The target is a rhodanese-related sulfurtransferase from Streptomyces.

Target sequence: MPGDPLSFLTAWYTDQCDGDWEHAYGIRIETLDNPGWSVELDLEETALHGATLDRTETAESAESAERDSWIQAWSDGSVFHLRCGPADLGAAVERFRDFAALHGREGRPS

Starting nanobody sequence: DVQLVESGGGLVQAGGSLRLSCAASGFTFSEKLMYWGRQAPGKGREWVSGISSNGLITAYASSVKGRFTISRDNAKNTLYLQMNNLKPEDTALYYCARGDVIPDEPKVTLYWGQGTQVTVSS

This is the structural model for those sequences.
Amino acid sequence: MPGDPLSFLTAWYTDQCDGDWEHAYGIRIETLDNPGWSVELDLEETALHGATLDRTETAESAESAERDSWIQAWSDGSVFHLRCGPADLGAAVERFRDFAALHGREGRPS
Amino acid sequence: DVQLVESGGGLVQAGGSLRLSCAASGFTFSEKLMYWGRQAPGKGREWVSGISSNGLITAYASSVKGRFTISRDNAKNTLYLQMNNLKPEDTALYYCARGDVIPDEPKVTLYWGQGTQVTVSS
Repeated sequence: MPGDPLSFLTAWYTDQCDGDWEHAYGIRIETLDNPGWSVELDLEETALHGATLDRTETAESAESAERDSWIQAWSDGSVFHLRCGPADLGAAVERFRDFAALHGREGRPS
Repeated sequence: DVQLVESGGGLVQAGGSLRLSCAASGFTFSEKLMYWGRQAPGKGREWVSGISSNGLITAYASSVKGRFTISRDNAKNTLYLQMNNLKPEDTALYYCARGDVIPDEPKVTLYWGQGTQVTVSS
């Protein structure tokens, strides 16, 4: 079964913690008054540093009846950003999971 | 039975183009992350490009960014790699791969195809 978004986020964060990284960098999650969520994940000194993503992403979880459903994801190479509707946090984190999987799939050399 | 069958490789002059295809069967293609990797003679396999299941996220190794384009057609269960401005350094056996996310880990296990040879002469 594909990894649960929260389990992925926890595992990714734990992998970055080496005694130094977590004192300078981290993950910030907060609510928006849109309403919605904002997530920032520091990429500096991780395998994802320098990996960019253009802010052109829109995904809905359902048809127009869920008009507050929206996800934006982008990266400048130093911070990965997510913004999303109130019910979209899990799906938004999946965008980061996909991004991380595509750029840092060798977290364990096989 | 899961199968990944690459095609489209061949011999090409430096500066030329090739389009690789990967036909997938035996799994729900539209639900999987897909990748291209390559292995040059005497070297380990290296990642080239990846694409998310819905195609919204793509990623490239720095050595191919701007020259290669990954895409997928979920209706045809096919992954593509458009390779432009090929260089001798691109000579390798090219593989497609299906990515299986490991639960509770920030890692992906790859299931690789058999490969298609690309040879770029100078």

Every structure and outcome here is computed by a model, and none has been measured in an experiment.

What happens when the binder takes two substitutions, Y to M at position 35 in CDR1 and I to Y at position 57 in CDR2?

Prediction: The mutant is far less likely to bind than the starting design, by the model. Originally, binder Y35 hydrogen-bonds to the backbone of target A101 and rests against target L102 and R105, while binder I57 sits among target L53, D98, F99 and L102. The mutant cannot be placed reliably, and neither substitution can be blamed alone. Both are dropped.

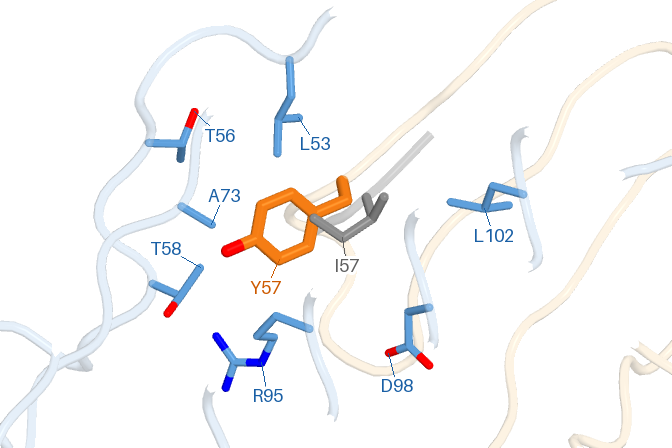
I to Y at position 57 near target L53, R95, D98 and L102, with the old side chain in gray, the new one in orange and target residues in blue. Here and below, any dashes link polar atoms that lie close in one sampled model; the text goes by what most predictions agree on, which may be fewer bonds.

How does I to R at position 57 fare on its own?

Prediction: It is expected to be severely damaging, so the starting design stays. Isoleucine fits a largely hydrophobic patch around target L53, F99 and L102, whereas arginine yields no convincing complex. Burying a long, charged side chain there is probably costly, even with the acidic target D98 nearby.

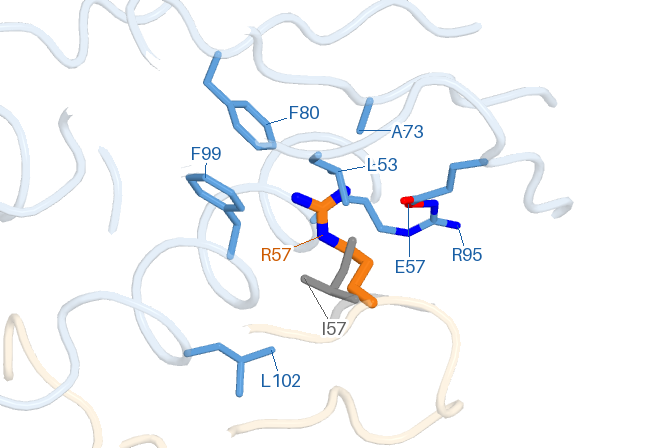
I to R at position 57, laid onto the earlier design's pose, beside target L53, R95, F99 and L102.

What about I to F at position 51, also in CDR2?

Prediction: Modelled binding is greatly impaired, and isoleucine is kept. Binder I51 only grazes target L102, so its contacts do not explain why the mutant finds no clear place on the target. The larger ring may disturb the nanobody's own packing.

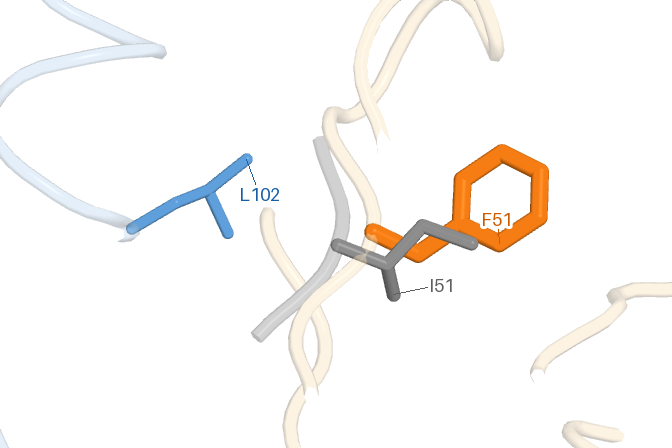
I to F at position 51, with target L102.

What does E to F at position 105 do in CDR3?

Prediction: The substitution is predicted to be tolerated, with no gain, and is not kept. The glutamate brushes target F8 and A11. Phenylalanine settles against F8 and the binder shifts, but pairing the aromatic rings brings no evident benefit.

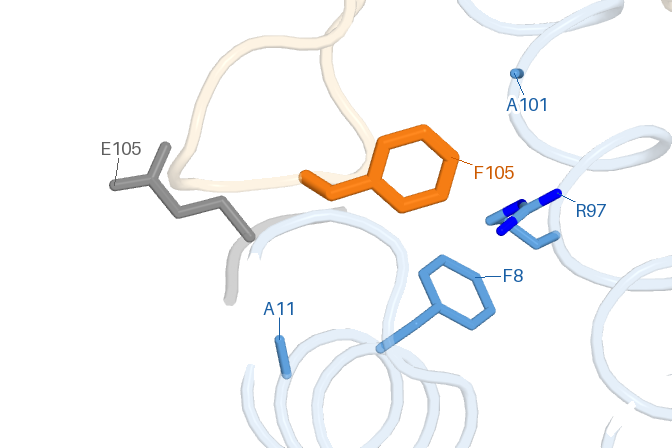
E to F at position 105, with target F8, A11, R97 and A101.

What follows from S to L at position 52 in CDR2?

Prediction: By the model, binding becomes much less likely, so serine remains. The small, polar S52 of the binder lies against target D98, and with leucine no dependable arrangement emerges. A bulkier, nonpolar group plausibly crowds that aspartate.

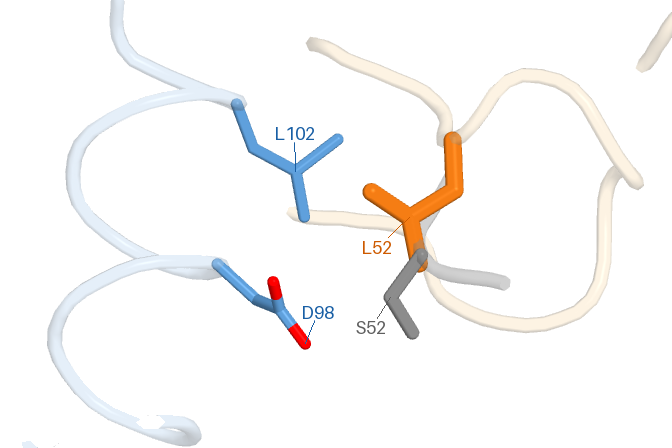
S to L at position 52, with target D98 and L102.

How does the binder respond to E to L at position 105?

Prediction: Binding is expected to be much the same, and the starting design is still the best design so far. Leucine gives up the glutamate's faint contacts with target F8 and A11 and finds no lasting partner. The binder shifts, bringing its K107 against target E106 and its W112 against target P109, without a net advantage.

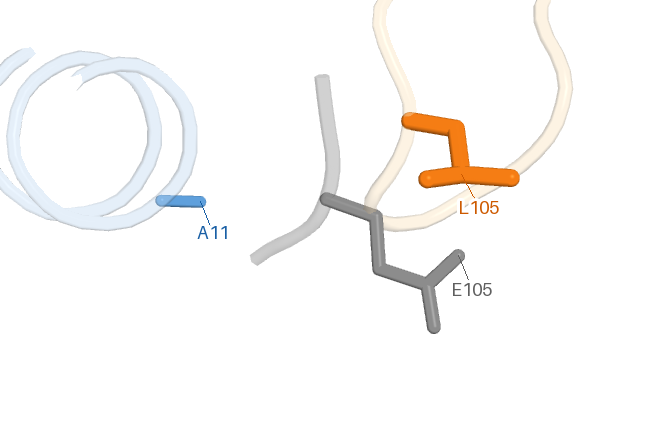
E to L at position 105, with target A11.

And the neighboring CDR3 substitution, P to L at position 106?

Prediction: This one is predicted to be advantageous, and the mutant becomes the best design so far. Proline lies against target F8 and W12, while leucine reaches F8, A11 and D15 on the same helical surface. A longer side chain may span that surface better, or removing proline may free the loop to adjust.

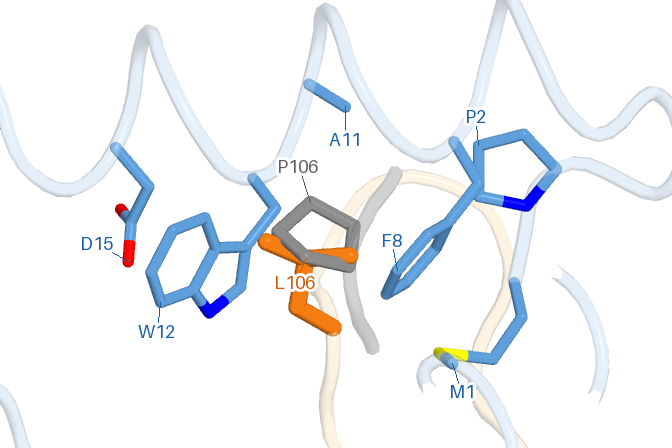
P to L at position 106, with target F8, A11, W12 and D15.

With L106 carried forward, what is the effect of E to G at position 105?

Prediction: The mutant is about as likely to bind as the best design so far, by the model, and is set aside. In this background the glutamate has no stable contact with the target. Glycine just reaches target F8, while binder L106 loses its packing on that residue.

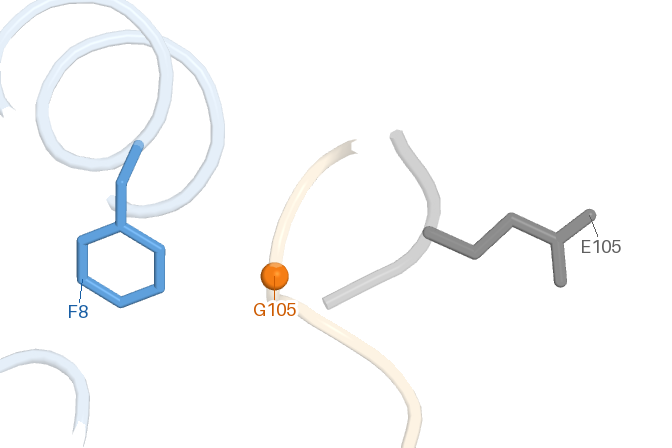
E to G at position 105 near target F8, with the old binder laid onto the new pose.

What comes of L to K at position 106?

Prediction: Lysine is predicted to be tolerated but no better, so leucine stays. Leucine's contacts with target F8, A11 and D15 give way to packing and a salt bridge with D15 alone. The charge pair seems to make up for the lost hydrophobic contact, suggesting two ways for a long side chain to engage this helix.

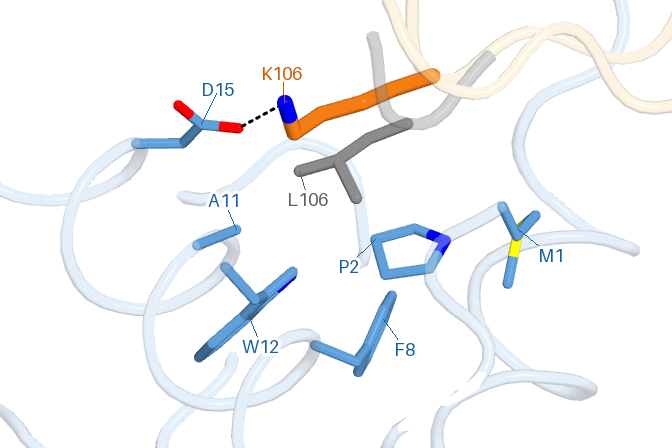
L to K at position 106, with target F8, A11, W12 and D15.

How does L to W at position 33 in CDR1 turn out?

Prediction: It is expected to impair binding sharply and is not adopted. Binder L33 leans on target L102, whereas the tryptophan mutant has no trustworthy placement. Its large double ring is probably too much for a space that accommodates leucine.

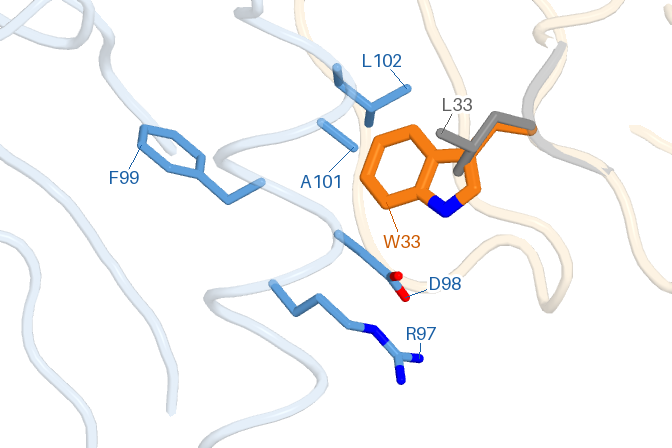
L to W at position 33, laid onto the earlier design's pose, near target D98, A101 and L102.

What if CDR3 takes both I to W at position 102 and V to H at position 108?

Prediction: The pair is computed to be highly damaging, and neither substitution is kept. Binder I102 has no regular partner, and tryptophan there only skims target R105. Histidine loses the contact that valine makes with target A101. The binder also shifts, and its L106 comes away from target F8, A11 and D15. Those losses could explain the result, though the two substitutions' shares cannot be separated.

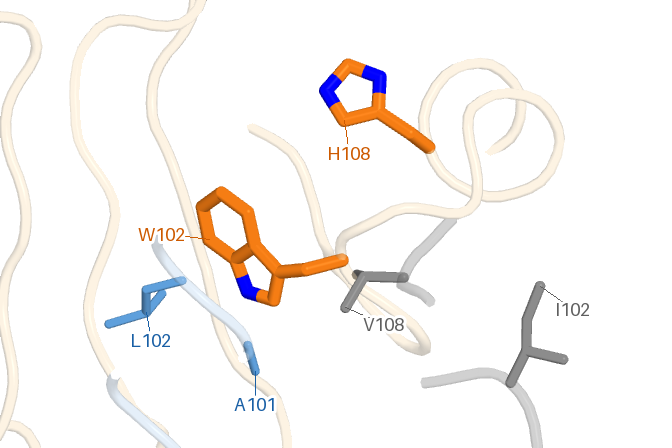
I to W at position 102 and V to H at position 108 near target A101 and L102, with the old binder laid onto the new pose.

Where does N to R at position 54 in CDR2 leave the design?

Prediction: Modelled binding is essentially unchanged, and asparagine stays. Binder N54 lightly touches target D98, while arginine brings its positive charge close to target R95. Binder I57 also gains contact with target L53, which may offset any repulsion.

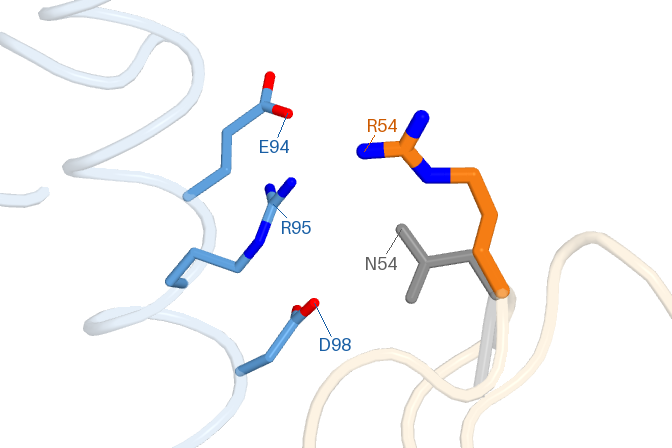
N to R at position 54, with target E94, R95 and D98.

What results from I to S at position 102 together with E to G at position 105?

Prediction: The combination is predicted to improve binding, and both substitutions join L106 in the best design so far. Neither old side chain holds a contact with the target, while serine now grazes target P2 and glycine grazes target F8. Glycine alone makes no clear difference, so serine appears to matter, by itself or in concert with it. Such faint contacts explain little, but smaller residues may let CDR3 settle more easily.

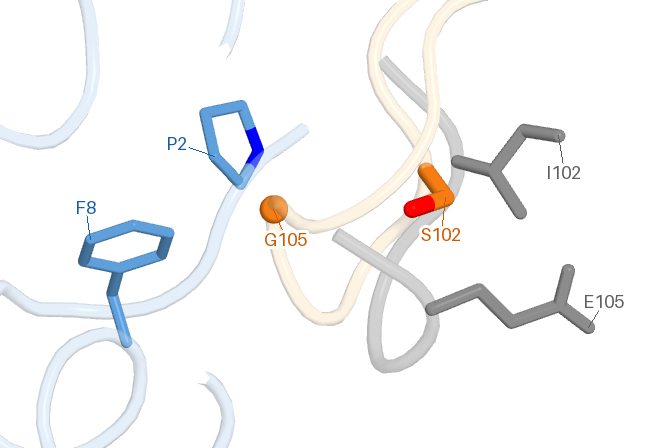
I to S at position 102 and E to G at position 105 near target P2 and F8, with the old binder laid onto the new pose.

How does Y to F at position 35 affect this design?

Prediction: The model finds it tolerated, without advantage, so tyrosine is retained. Removing the hydroxyl removes the hydrogen bond to the backbone of target A101, but the ring still meets target L102. That bond therefore looks dispensable while the aromatic packing remains.

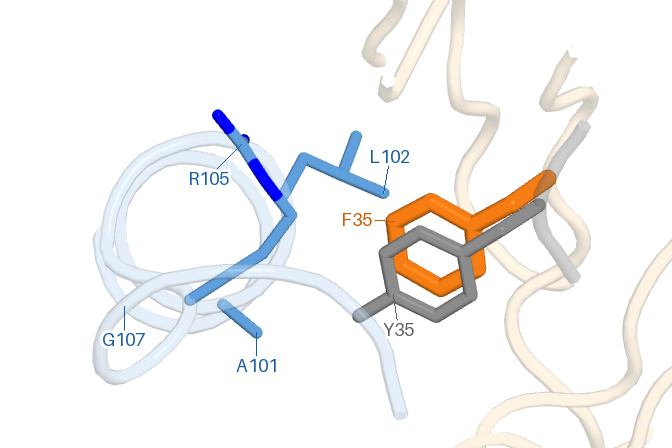
Y to F at position 35, with target A101, L102, R105 and G107.

What is the outcome of G to F at position 50 in CDR2?

Prediction: This mutant is far less likely to bind, by the model, and glycine is kept. Binder G50 is just within reach of target L102, and with phenylalanine no credible complex forms. Having no side chain, glycine probably leaves room that a ring would block.

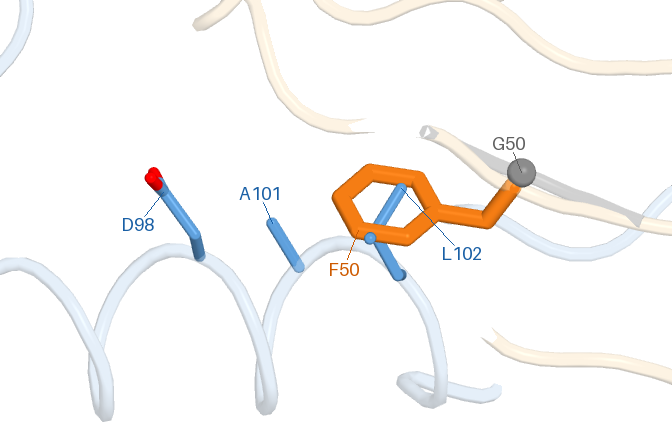
G to F at position 50, laid onto the earlier design's pose, near target D98, A101 and L102.

What does L to I at position 56 in CDR2 bring?

Prediction: Binding is expected to improve over the best design so far, and isoleucine is kept. Leucine rests on target R95, and isoleucine holds that contact while adding target T58. The two side chains are the same size, so the gain likely comes from shape, with isoleucine branching closer to the backbone.

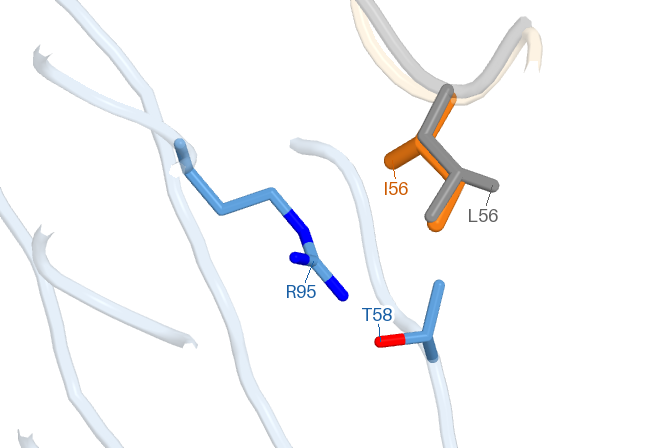
L to I at position 56, with target T58 and R95.

Which design comes out best overall?

It carries L to I at position 56, I to S at position 102, E to G at position 105 and P to L at position 106. By the model, it is far more likely to bind than the starting design, and its interface is predicted with confidence.

Final sequence: DVQLVESGGGLVQAGGSLRLSCAASGFTFSEKLMYWGRQAPGKGREWVSGISSNGIITAYASSVKGRFTISRDNAKNTLYLQMNNLKPEDTALYYCARGDVSPDGLKVTLYWGQGTQVTVSS

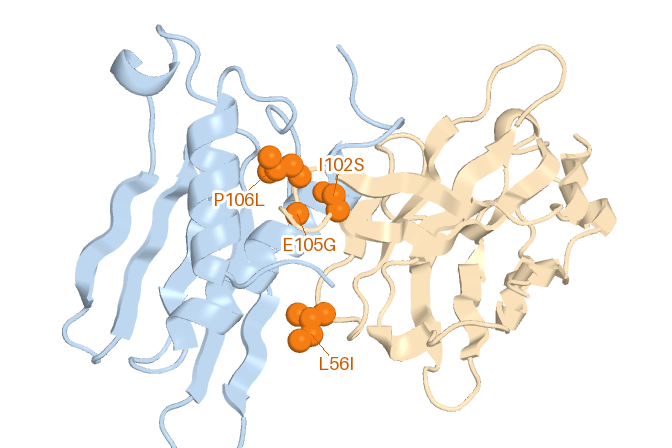
The whole final complex, with the target in pale blue, the binder in pale orange and the side chains that differ from the start as orange spheres.

What does this target want from a binder?

The predictions favor a close, largely hydrophobic fit along the target's helical stretch from R95 to H103. Binder L33, Y35 and I57 gather around target L102, with I57 also reaching target L53, R95, D98 and F99. Around them, binder S52 meets target D98, binder I56 meets target T58 and R95, binder A59 meets target H103, and binder V108 meets target A101 and R105. In the binder's framework, W47 lies against target G107 and K65 hydrogen-bonds to target T52. The favored side chains are aliphatic at binder positions 33 and 57, isoleucine over leucine at 56, tyrosine or phenylalanine at 35, and small at 50 and 52.

Near the target's N-terminus, binder L106 covers target F8, A11, W12 and D15, and binder P103 makes a backbone hydrogen bond with target G3. Here the predictions favor leucine or lysine at binder position 106, and serine at 102 alongside glycine at 105, a position that otherwise accepts varied side chains. They argue against added bulk at binder positions 33, 50, 51 and 52, arginine at 57, methionine at 35 paired with tyrosine at 57, and tryptophan at 102 paired with histidine at 108.